Client: The target is a thioredoxin family protein from Candidatus Methanofastidiosa: MEFYGAECPTCKEMEKHLLKLKEVEGIEVTQFEVWHNSINQSIMMKYAKSRCMGVPFLFNKKNETFLCGLHDYESVKNWAKGVKE

The starting antibody Fv is: VH: QVQLPESGPRLVKPSETLSLTCSVSGESVSRFLVVWTWIRQHPGKGLEWIGNIMGPENIAYSPSLKTRLTISIDTSKNQFYLRLNSATAADTAVYYCARSRNDKKHKGYGMGALDVWGQGTTVTVSS VL: DIVMTQSPLSLPVTPGEPASISCRSSQSLSKKIKNIRRDWYLQKPGQSPQLLIYLVSNRFSGVPDRFSGSGSGTYFTLKISRVEAEDVGVYYCMQVVQVPITFGQGTKVEIK

Co-folded model of the target and the binder:
């Protein structure tokens, strides 16, 4: 899952990583816009507790790993593939 | 305009609890992706981060203070609070509350920059 | 913990001349994260700190263009192209990449 703001500059950079992740690795990340969607805000607050206070926020429900803020493509790929560290 | 006056006792005895209030005006304390922060400054020293809160359940504490520290929000009063148990002379400082926003104006990135600060309140811990 | 070390700690300046303040982190802050939050604050005498530069190089609203920030990795710089008398005070760098959030020790800028 990714939580993002539609007008967020760092989220726009993360989108480039997610597009590459889909094209190269075939992994699609479900995205939740939180700057304008109150339902998605409530969902984010559930998972961001003690993990992250902003966007972009990536969270894997299966293994509870996360990335808070903009990370490079290699870090996003490792997170998406379940690679710890 | 957003304003963040700090209030609380100016004198605290050793071993007692240091309790401060930040009264928020011009914005809801519960606004999404707004982070409320406590900072202190010891006499003649630099700035020290104490902790921050985004909503009632998303809290981060300074590891050096964590065992004595509670930060909380009251949405009905539009306030957030600092409680520091077992005060010592080392807790004597000016205490600031501050706000950061994670929105389009502040370029949305983790915890944002501290763009609004209170005037500060001096707390002395002394016998 | 990430230690932020500022240099110099005291900076006497002549108005109209350039000034430069450096901030070094004990660990690289841009290794895996782009546009890392490094901010500069100014605390004028008797006042609360105020935001000057955010995200390394962005001037906050109302900050004169004589102020600029740059840096990457462990090394960050605040520059004032032509110091004015109103620029006196203590300058702090801050990192928010990881908890605990940490400030530099401060650089006191004063008129020579």
């Amino acid at each position: 899952m990714e939580f993002y703001g539609a007008e967020c500059p760092t989220c726009k950079e993360m989108e480039k990583h997610l597009l590459k992740l889909k094209e190269v690795e075939g992994i699609e990340v479900t995205q939740f816009e939180v700057w304008h969607n109150s339902i998605n805000q409530s969902i984010m607050m559930k998972y961001a507790k003690s993990r992250c206070m902003g966007v972009p926020f990536l969270f894997n429900k299966k293994n509870e790993t996360f990335l808070c803020g903009l990370h490079d493509y290699e870090s996003v790929k490792n997170w998406a593939k379940g690679v710890k560290e | 305009q957003v304003q963040l006056p700090e209030s609380g006792p100016r004198l605290v005895k050793p071993s007692e609890t240091l309790s401060l209030t930040c009264s928020v005006s011009g914005e809801s304390v519960s606004r999404f992706l707004v982070v409320w922060t406590w900072i202190r400054q010891h006499p003649g020293k630099g700035l020290e981060w104490i902790g921050n809160i985004m909503g009632p359940e998303n809290i981060a504490y300074s590891p050096s203070l964590k065992t004595r520290l509670t930060i909380s929000i009251d949405t009905s009063k539009n306030q957030f609070y600092l409680r520091l148990n077992s005060a010592t002379a080392a807790d004597t400082a000016v205490y600031y509350c501050a706000r950061s926003r994670n929105d389009k104006k502040h370029k949305g990135y983790g915890m944002g920059a501290l763009d609004v600060w209170g005037q500060g309140t001096t707390v002395t811990v002394s016998s | 913990d990430i230690v932020m070390t500022q240099s110099p700690l005291s900076l006497p300046v002549t108005p109209g001349e350039p000034a430069s303040i450096s901030c070094r982190s004990s660990q690289s802050l841009s290794k895996k994260i782009k546009n890392i939050r490094r901010d500069w604050y100014l605390q004028k005498p008797g006042q609360s700190p105020q935001l000057l530069i955010y995200l390394v190089s962005n001037r906050f609203s109302g900050v004169p263009d004589r102020f600029s920030g740059s840096g990457s990795g462990t090394y960050f710089t605040l520059k004032i192209s032509r110091v004015e008398a109103e620029d006196v005070g203590v300058y702090y760098c801050m990192q928010v990449v990881q908890v605990p959030i940490t400030f530099g020790q401060g650089t006191k800028v004063e008129i020579k």

Consultant: Every structure and effect on binding here comes from computation rather than experiment.

Client: Numbering each chain sequentially, with H: for heavy, L: for light and target residues unprefixed, what does H:p.Asn102Gln/H:p.Tyr109Trp/L:p.Lys34Gly do?

Consultant: Computed binding goes up, making this the running best. The longer H:Gln102 trades a hydrogen bond with Trp35 for one to the Val55 backbone, and rests against both residues. H:Trp109 covers Gly54, Cys68 and Gly69, where tyrosine met Gly69 and Leu70. L:Gly34 gives up most of lysine's contact with Leu70. No single mutation can take the credit.

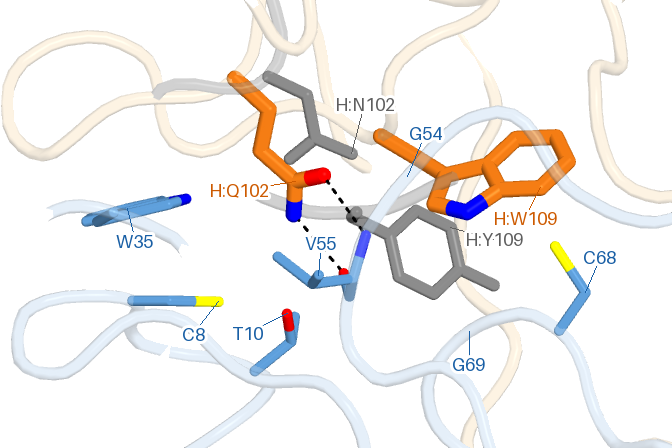
H:p.Asn102Gln/H:p.Tyr109Trp near Trp35, Val55 and Cys68, with old side chains gray, new ones orange and target residues blue. Each close-up shows one of several predicted models, with close polar atoms joined by dashes; the discussion ignores those that don't recur across predictions.

Client: What about H:p.Lys107Tyr/L:p.Lys32Arg/L:p.Asn35Arg?

Consultant: It scores below the running best. H:Tyr107 loses lysine's contact with Pro9, and both arginines only graze the target. H:Gln102 also loses its Val55 hydrogen bond, and a new backbone bond from H:Trp109 to Val55 apparently fails to compensate.

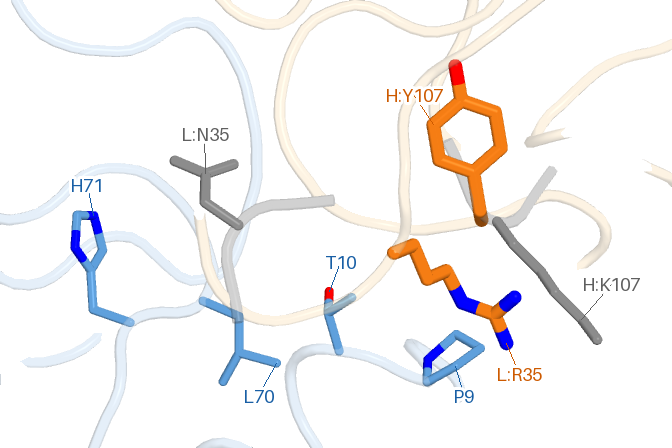
H:p.Lys107Tyr/L:p.Asn35Arg near Pro9, Thr10 and Leu70.

Client: And H:p.Val35Gly/H:p.Met54Tyr/L:p.Asn35Asp?

Consultant: The modelled interaction gets much weaker, with no reliable placement of the antibody. H:Val35 and H:Met54 both lie against Met53 in the running best, so removing one side chain and enlarging the other may spoil that nonpolar fit.

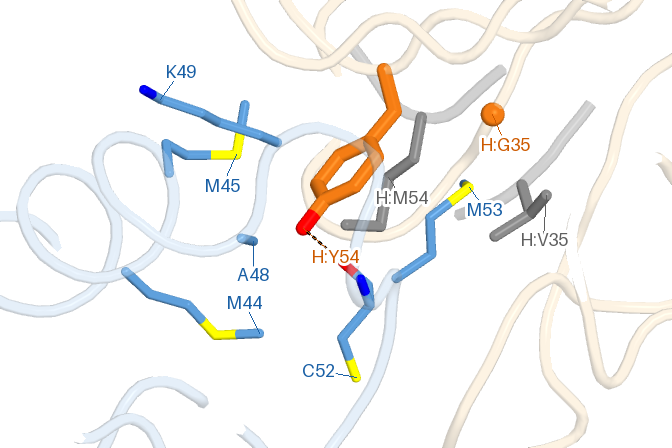
H:p.Val35Gly/H:p.Met54Tyr near Met45 and Met53.

Client: What does L:p.Gln98Glu do alone?

Consultant: Computed binding is essentially unchanged, and the mutation is not kept. Neither side chain makes lasting contact with the target.

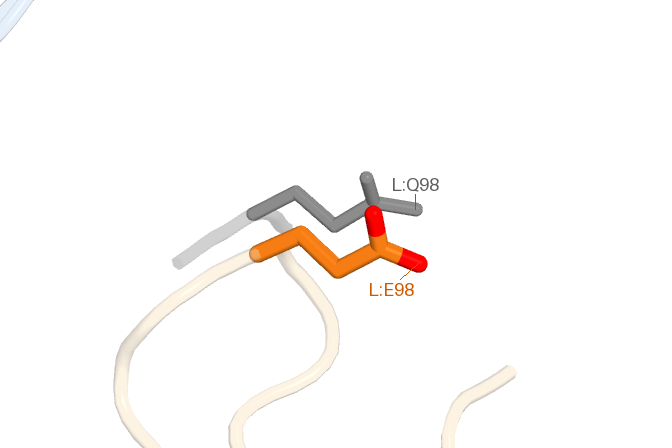
L:p.Gln98Glu, with no target residue close enough to draw.

Client: How does H:p.Ile53Trp/H:p.Gln102Phe/H:p.Lys107Thr fare?

Consultant: The predicted effect is strongly negative, and the complex becomes uncertain. Phenylalanine cannot make glutamine's hydrogen bond to Val55, though tryptophan's bulk near Met53 or threonine's shorter reach toward Pro9 could also matter.

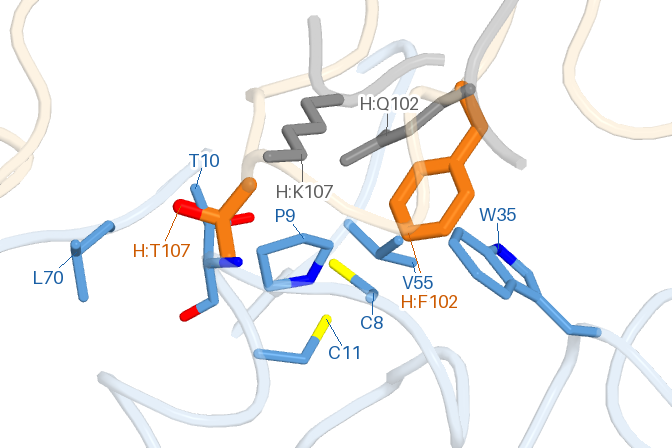
H:p.Gln102Phe/H:p.Lys107Thr laid onto the earlier pose, near Pro9, Trp35 and Val55.

Client: And L:p.Gly34Leu?

Consultant: Computed binding goes down. Where glycine only brushes Leu70, leucine forms a backbone hydrogen bond with it and lies along Leu70, His71 and Asp72. Elsewhere H:Met111 loses Met53, so the added contact may come at the expense of a more valuable one.

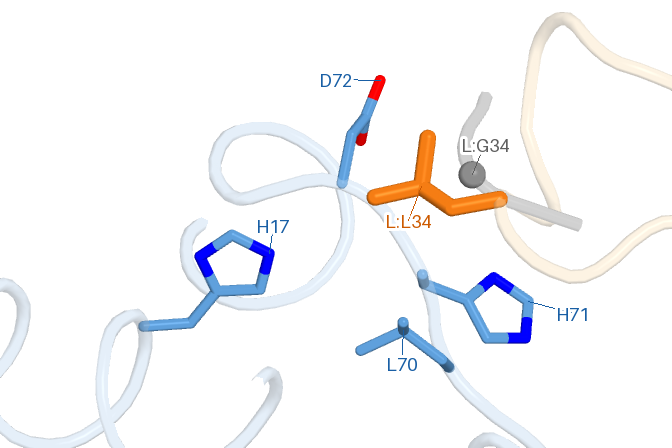
L:p.Gly34Leu beside Leu70, His71 and Asp72.

Client: What happens with H:p.Asn58Trp/H:p.Asp103Trp/L:p.Asn35Tyr?

Consultant: This mutant scores far below the running best and has no dependable pose. H:Asn58 normally hydrogen-bonds to the backbone of Ala48, Ser50 and Cys52. A compact amide can both donate and accept such bonds, a role tryptophan probably cannot fill. The other two replaced residues have only slight contacts to lose.

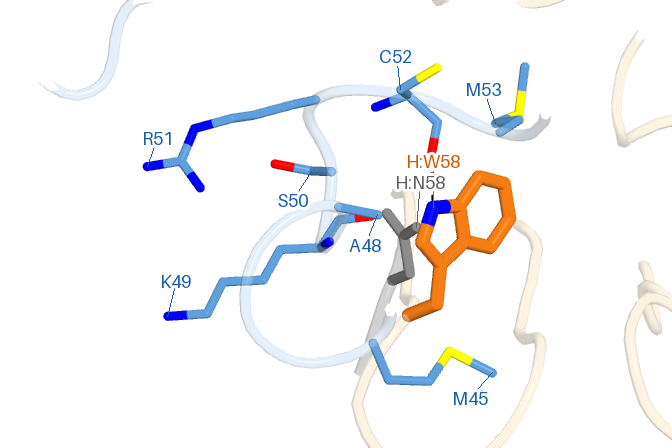
H:p.Asn58Trp near Ala48, Ser50 and Cys52.

Client: And H:p.Phe32Asp/H:p.Val35Met/L:p.Asn35Leu?

Consultant: Computed binding drops sharply, leaving no trustworthy structure. In the running best, H:Phe32 sits among Val34, Gln41, Met44 and Met45. A charged aspartate plausibly suits this largely nonpolar patch poorly, and H:Met35 may crowd Met53.

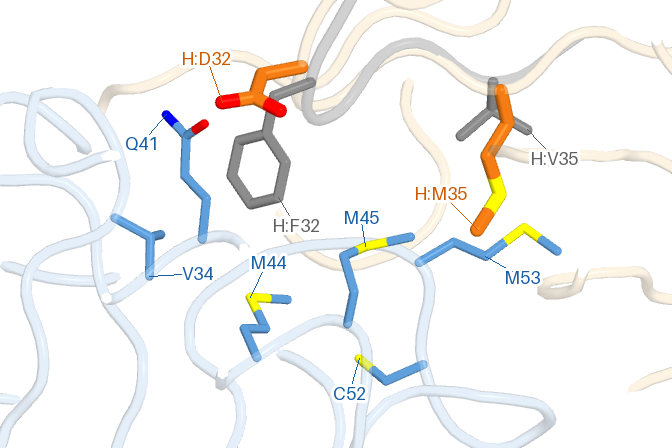
H:p.Phe32Asp/H:p.Val35Met laid onto the earlier pose, near Val34, Met44, Met45 and Met53.

Client: What about H:p.Ile59His/H:p.Asp103Ile/L:p.Lys32Leu?

Consultant: It has a large negative predicted effect, and the antibody cannot be placed reliably. The original residues only skim Met53, Trp35 and His71, respectively, so the contacts do not explain this.

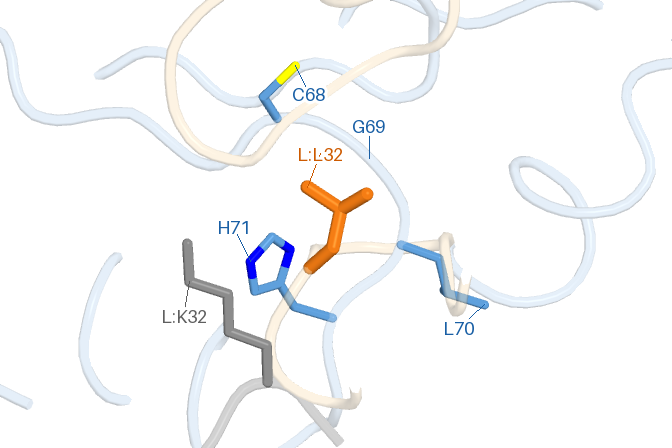
L:p.Lys32Leu laid onto the earlier pose, near Leu70 and His71.

Client: How does H:p.Trp109Tyr/L:p.Arg37Gln/L:p.Gln98Glu fare?

Consultant: The modelled interaction gets stronger, and this becomes the running best. The restored H:Tyr109 lacks tryptophan's contacts, L:Gln37 loses arginine's hydrogen bond to the Cys68 backbone, and L:Glu98 holds no stable contact. However, H:Met111 gains Cys52, Gly54 and Cys68. The smaller side chains may let this flexible methionine settle against the target.

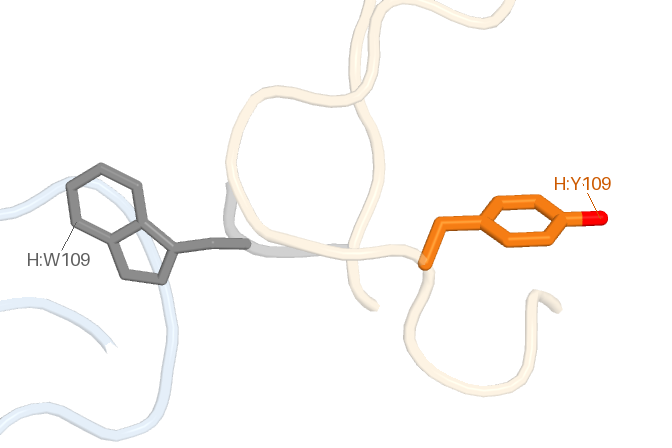
H:p.Trp109Tyr, with the old binder laid onto the new pose and no target residue in range.

Client: And L:p.Pro100Leu?

Consultant: The predicted effect is positive, so the mutation joins the running best. Neither residue steadily touches the target, which suggests an indirect effect, perhaps from freeing the loop of proline's rigid ring. H:Phe32 gains Met44, H:Lys104 gains Glu7 and H:Tyr109 gains Thr10, while H:Met54 loses Met45 and H:Met111 loses Cys52 and Gly54.

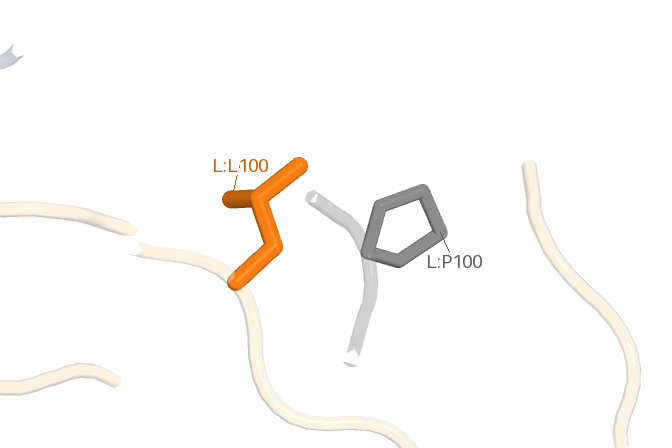
L:p.Pro100Leu, with no target residue near enough to show.

Client: What does H:p.Asn58Pro/H:p.Tyr109Lys/L:p.Glu98Phe do?

Consultant: It scores far below the running best, without a credible pose. Proline cannot supply the hydrogen bonds of H:Asn58, which again points to that amide. Disturbing H:Tyr109 at Thr10, or L:Glu98, by now against Phe66, may contribute.

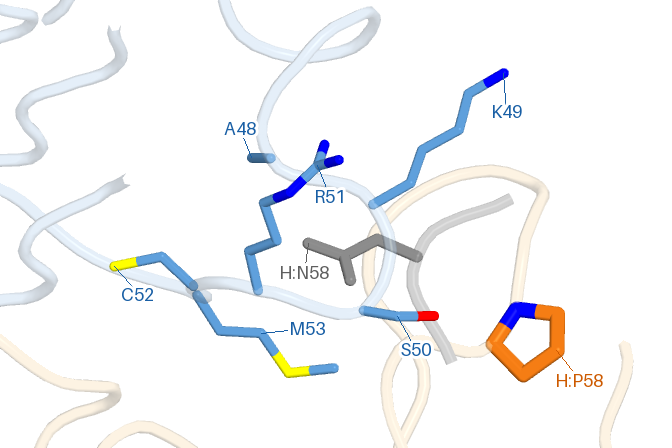
H:p.Asn58Pro laid onto the earlier pose, near Ala48, Ser50 and Cys52.

Client: And H:p.Gly55Asp/H:p.Gln102Lys/L:p.Gly34Ile?

Consultant: The modelled interaction gets far weaker. H:Lys102 loses glutamine's bond to Val55, and the recently gained Met44 and Glu7 contacts disappear. H:Asp55 presses closer to Met45, while L:Ile34 takes over the Leu70 backbone bond from L:Asn35. The lost heavy-chain contacts seem to outweigh these additions.

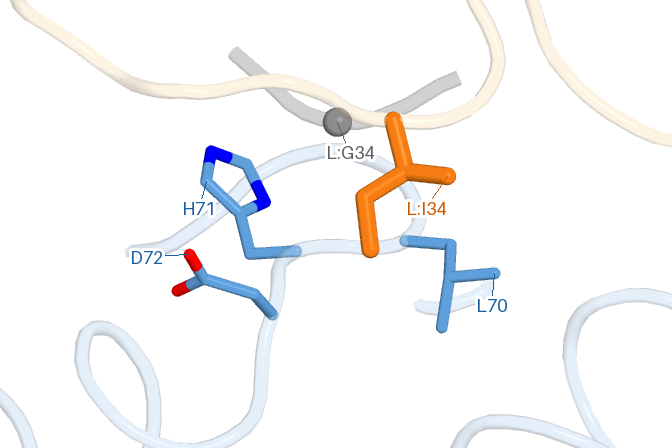
L:p.Gly34Ile near Leu70, His71 and Asp72, with the old binder laid onto the new pose.

Client: What about L:p.Ile33Leu?

Consultant: It scores level with the running best, which stays. These similar nonpolar side chains both just brush His71, and leucine adds only a faint touch on Cys68.

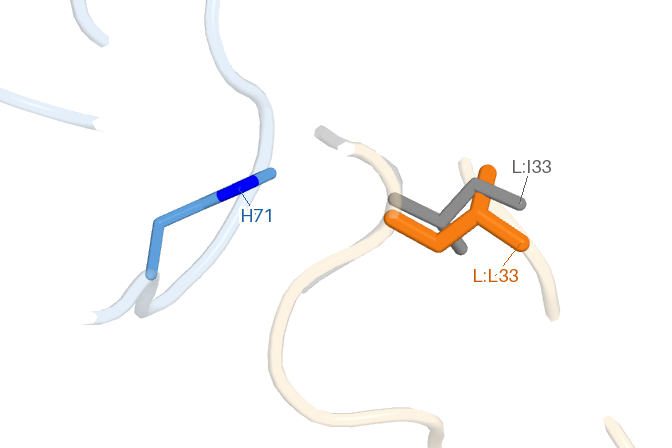
L:p.Ile33Leu beside His71.

Client: And L:p.Gly34Thr?

Consultant: The predicted effect is about neutral, so glycine remains. Threonine meets Asp72 and gains a backbone bond to Leu70, but L:Asn35 loses its own, and H:Leu33 loses Val55. It looks like an even trade.

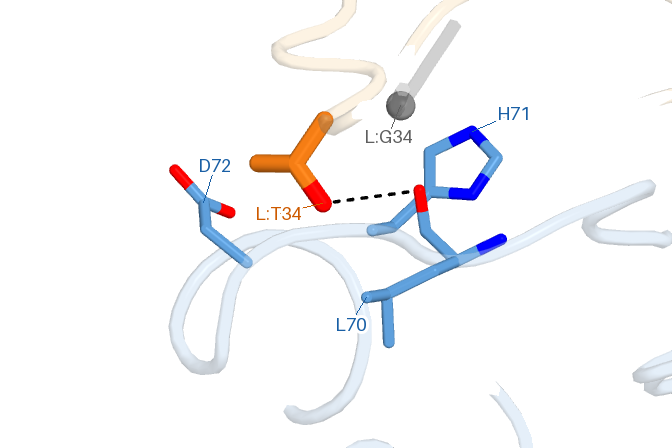
L:p.Gly34Thr near Leu70 and Asp72, with the old binder laid onto the new pose.

Client: What happens with H:p.Lys105Glu/L:p.Gly34Leu/L:p.Glu98Gln?

Consultant: Computed binding goes down. L:Leu34 again lies along Leu70 to Asp72, L:Gln98 meets Cys68 where glutamate met Phe66, and H:Leu33 loses Val55. Neither H:Lys105 nor H:Glu105 engages the target. Leucine is the likeliest cause, given its earlier result alone.

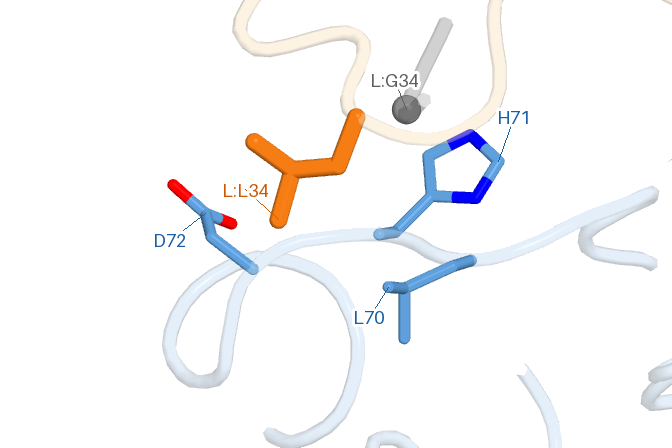
L:p.Gly34Leu near Leu70, His71 and Asp72, with the old binder laid onto the new pose.

Client: And H:p.Gln102Phe/L:p.Asn35Leu/L:p.Val99Tyr?

Consultant: This mutant scores far below the running best. H:Phe102 gives up the Val55 bond and lies against Trp35 and Gln41. L:Leu35 keeps the Leu70 backbone bond, and L:Tyr99 extends valine's contacts with hydrogen bonds to the Arg51 and Cys52 backbone. But the pose shifts, taking H:Phe32 off Val34 and Met44, which may cost more than the new bonds provide.

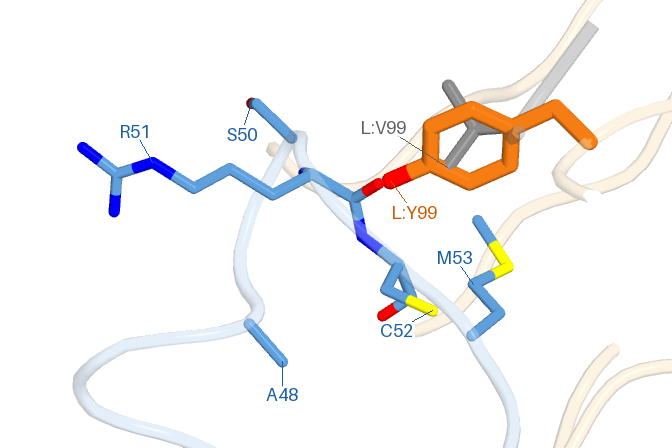
L:p.Val99Tyr near Arg51, Cys52 and Met53.

Client: Which design is best overall?

Consultant: The one carrying H:p.Asn102Gln/L:p.Lys34Gly/L:p.Arg37Gln/L:p.Gln98Glu/L:p.Pro100Leu. It scores far above the start, with a confidently predicted interface: VH: QVQLPESGPRLVKPSETLSLTCSVSGESVSRFLVVWTWIRQHPGKGLEWIGNIMGPENIAYSPSLKTRLTISIDTSKNQFYLRLNSATAADTAVYYCARSRQDKKHKGYGMGALDVWGQGTTVTVSS VL: DIVMTQSPLSLPVTPGEPASISCRSSQSLSKKIGNIQRDWYLQKPGQSPQLLIYLVSNRFSGVPDRFSGSGSGTYFTLKISRVEAEDVGVYYCMQVVEVLITFGQGTKVEIK

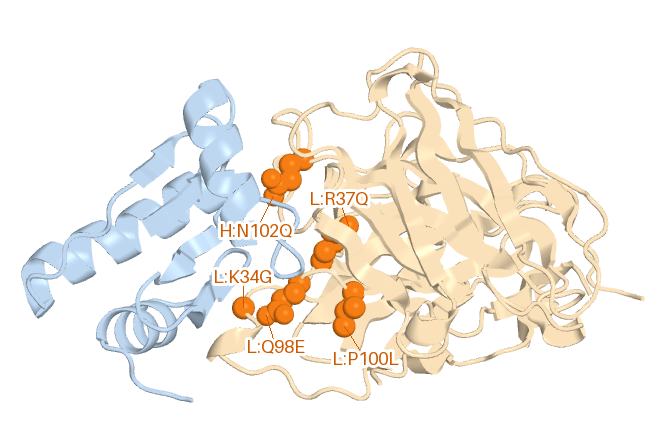
The final complex, with the target pale blue, the binder pale orange and side chains that differ from the start as orange spheres.

Client: What does this target want from a binder?

Consultant: The predictions favor nonpolar side chains around its methionines: aromatic H:Phe32 at Met44 and Met45, and H:Val35, H:Met54, H:Met111 and L:Val99 around Met53. They favor amides that bond to its loop backbone: H:Asn58 at Ala48, Ser50 and Cys52, and H:Gln102 at Val55. H:Glu57 adds a salt bridge to Lys49, though no mutant tests it. These preferences are inferred from contacts and combined mutations; only L:p.Pro100Leu shows a gain on its own.

They disfavor replacing those amides with aromatic residues, lysine or proline, putting a charge in place of H:Phe32, and reshaping the pocket around Met53. At L:34, they prefer glycine or threonine to leucine, and possibly to isoleucine. Extra contacts appear not to pay when they loosen the modelled hold on the methionines or Val55.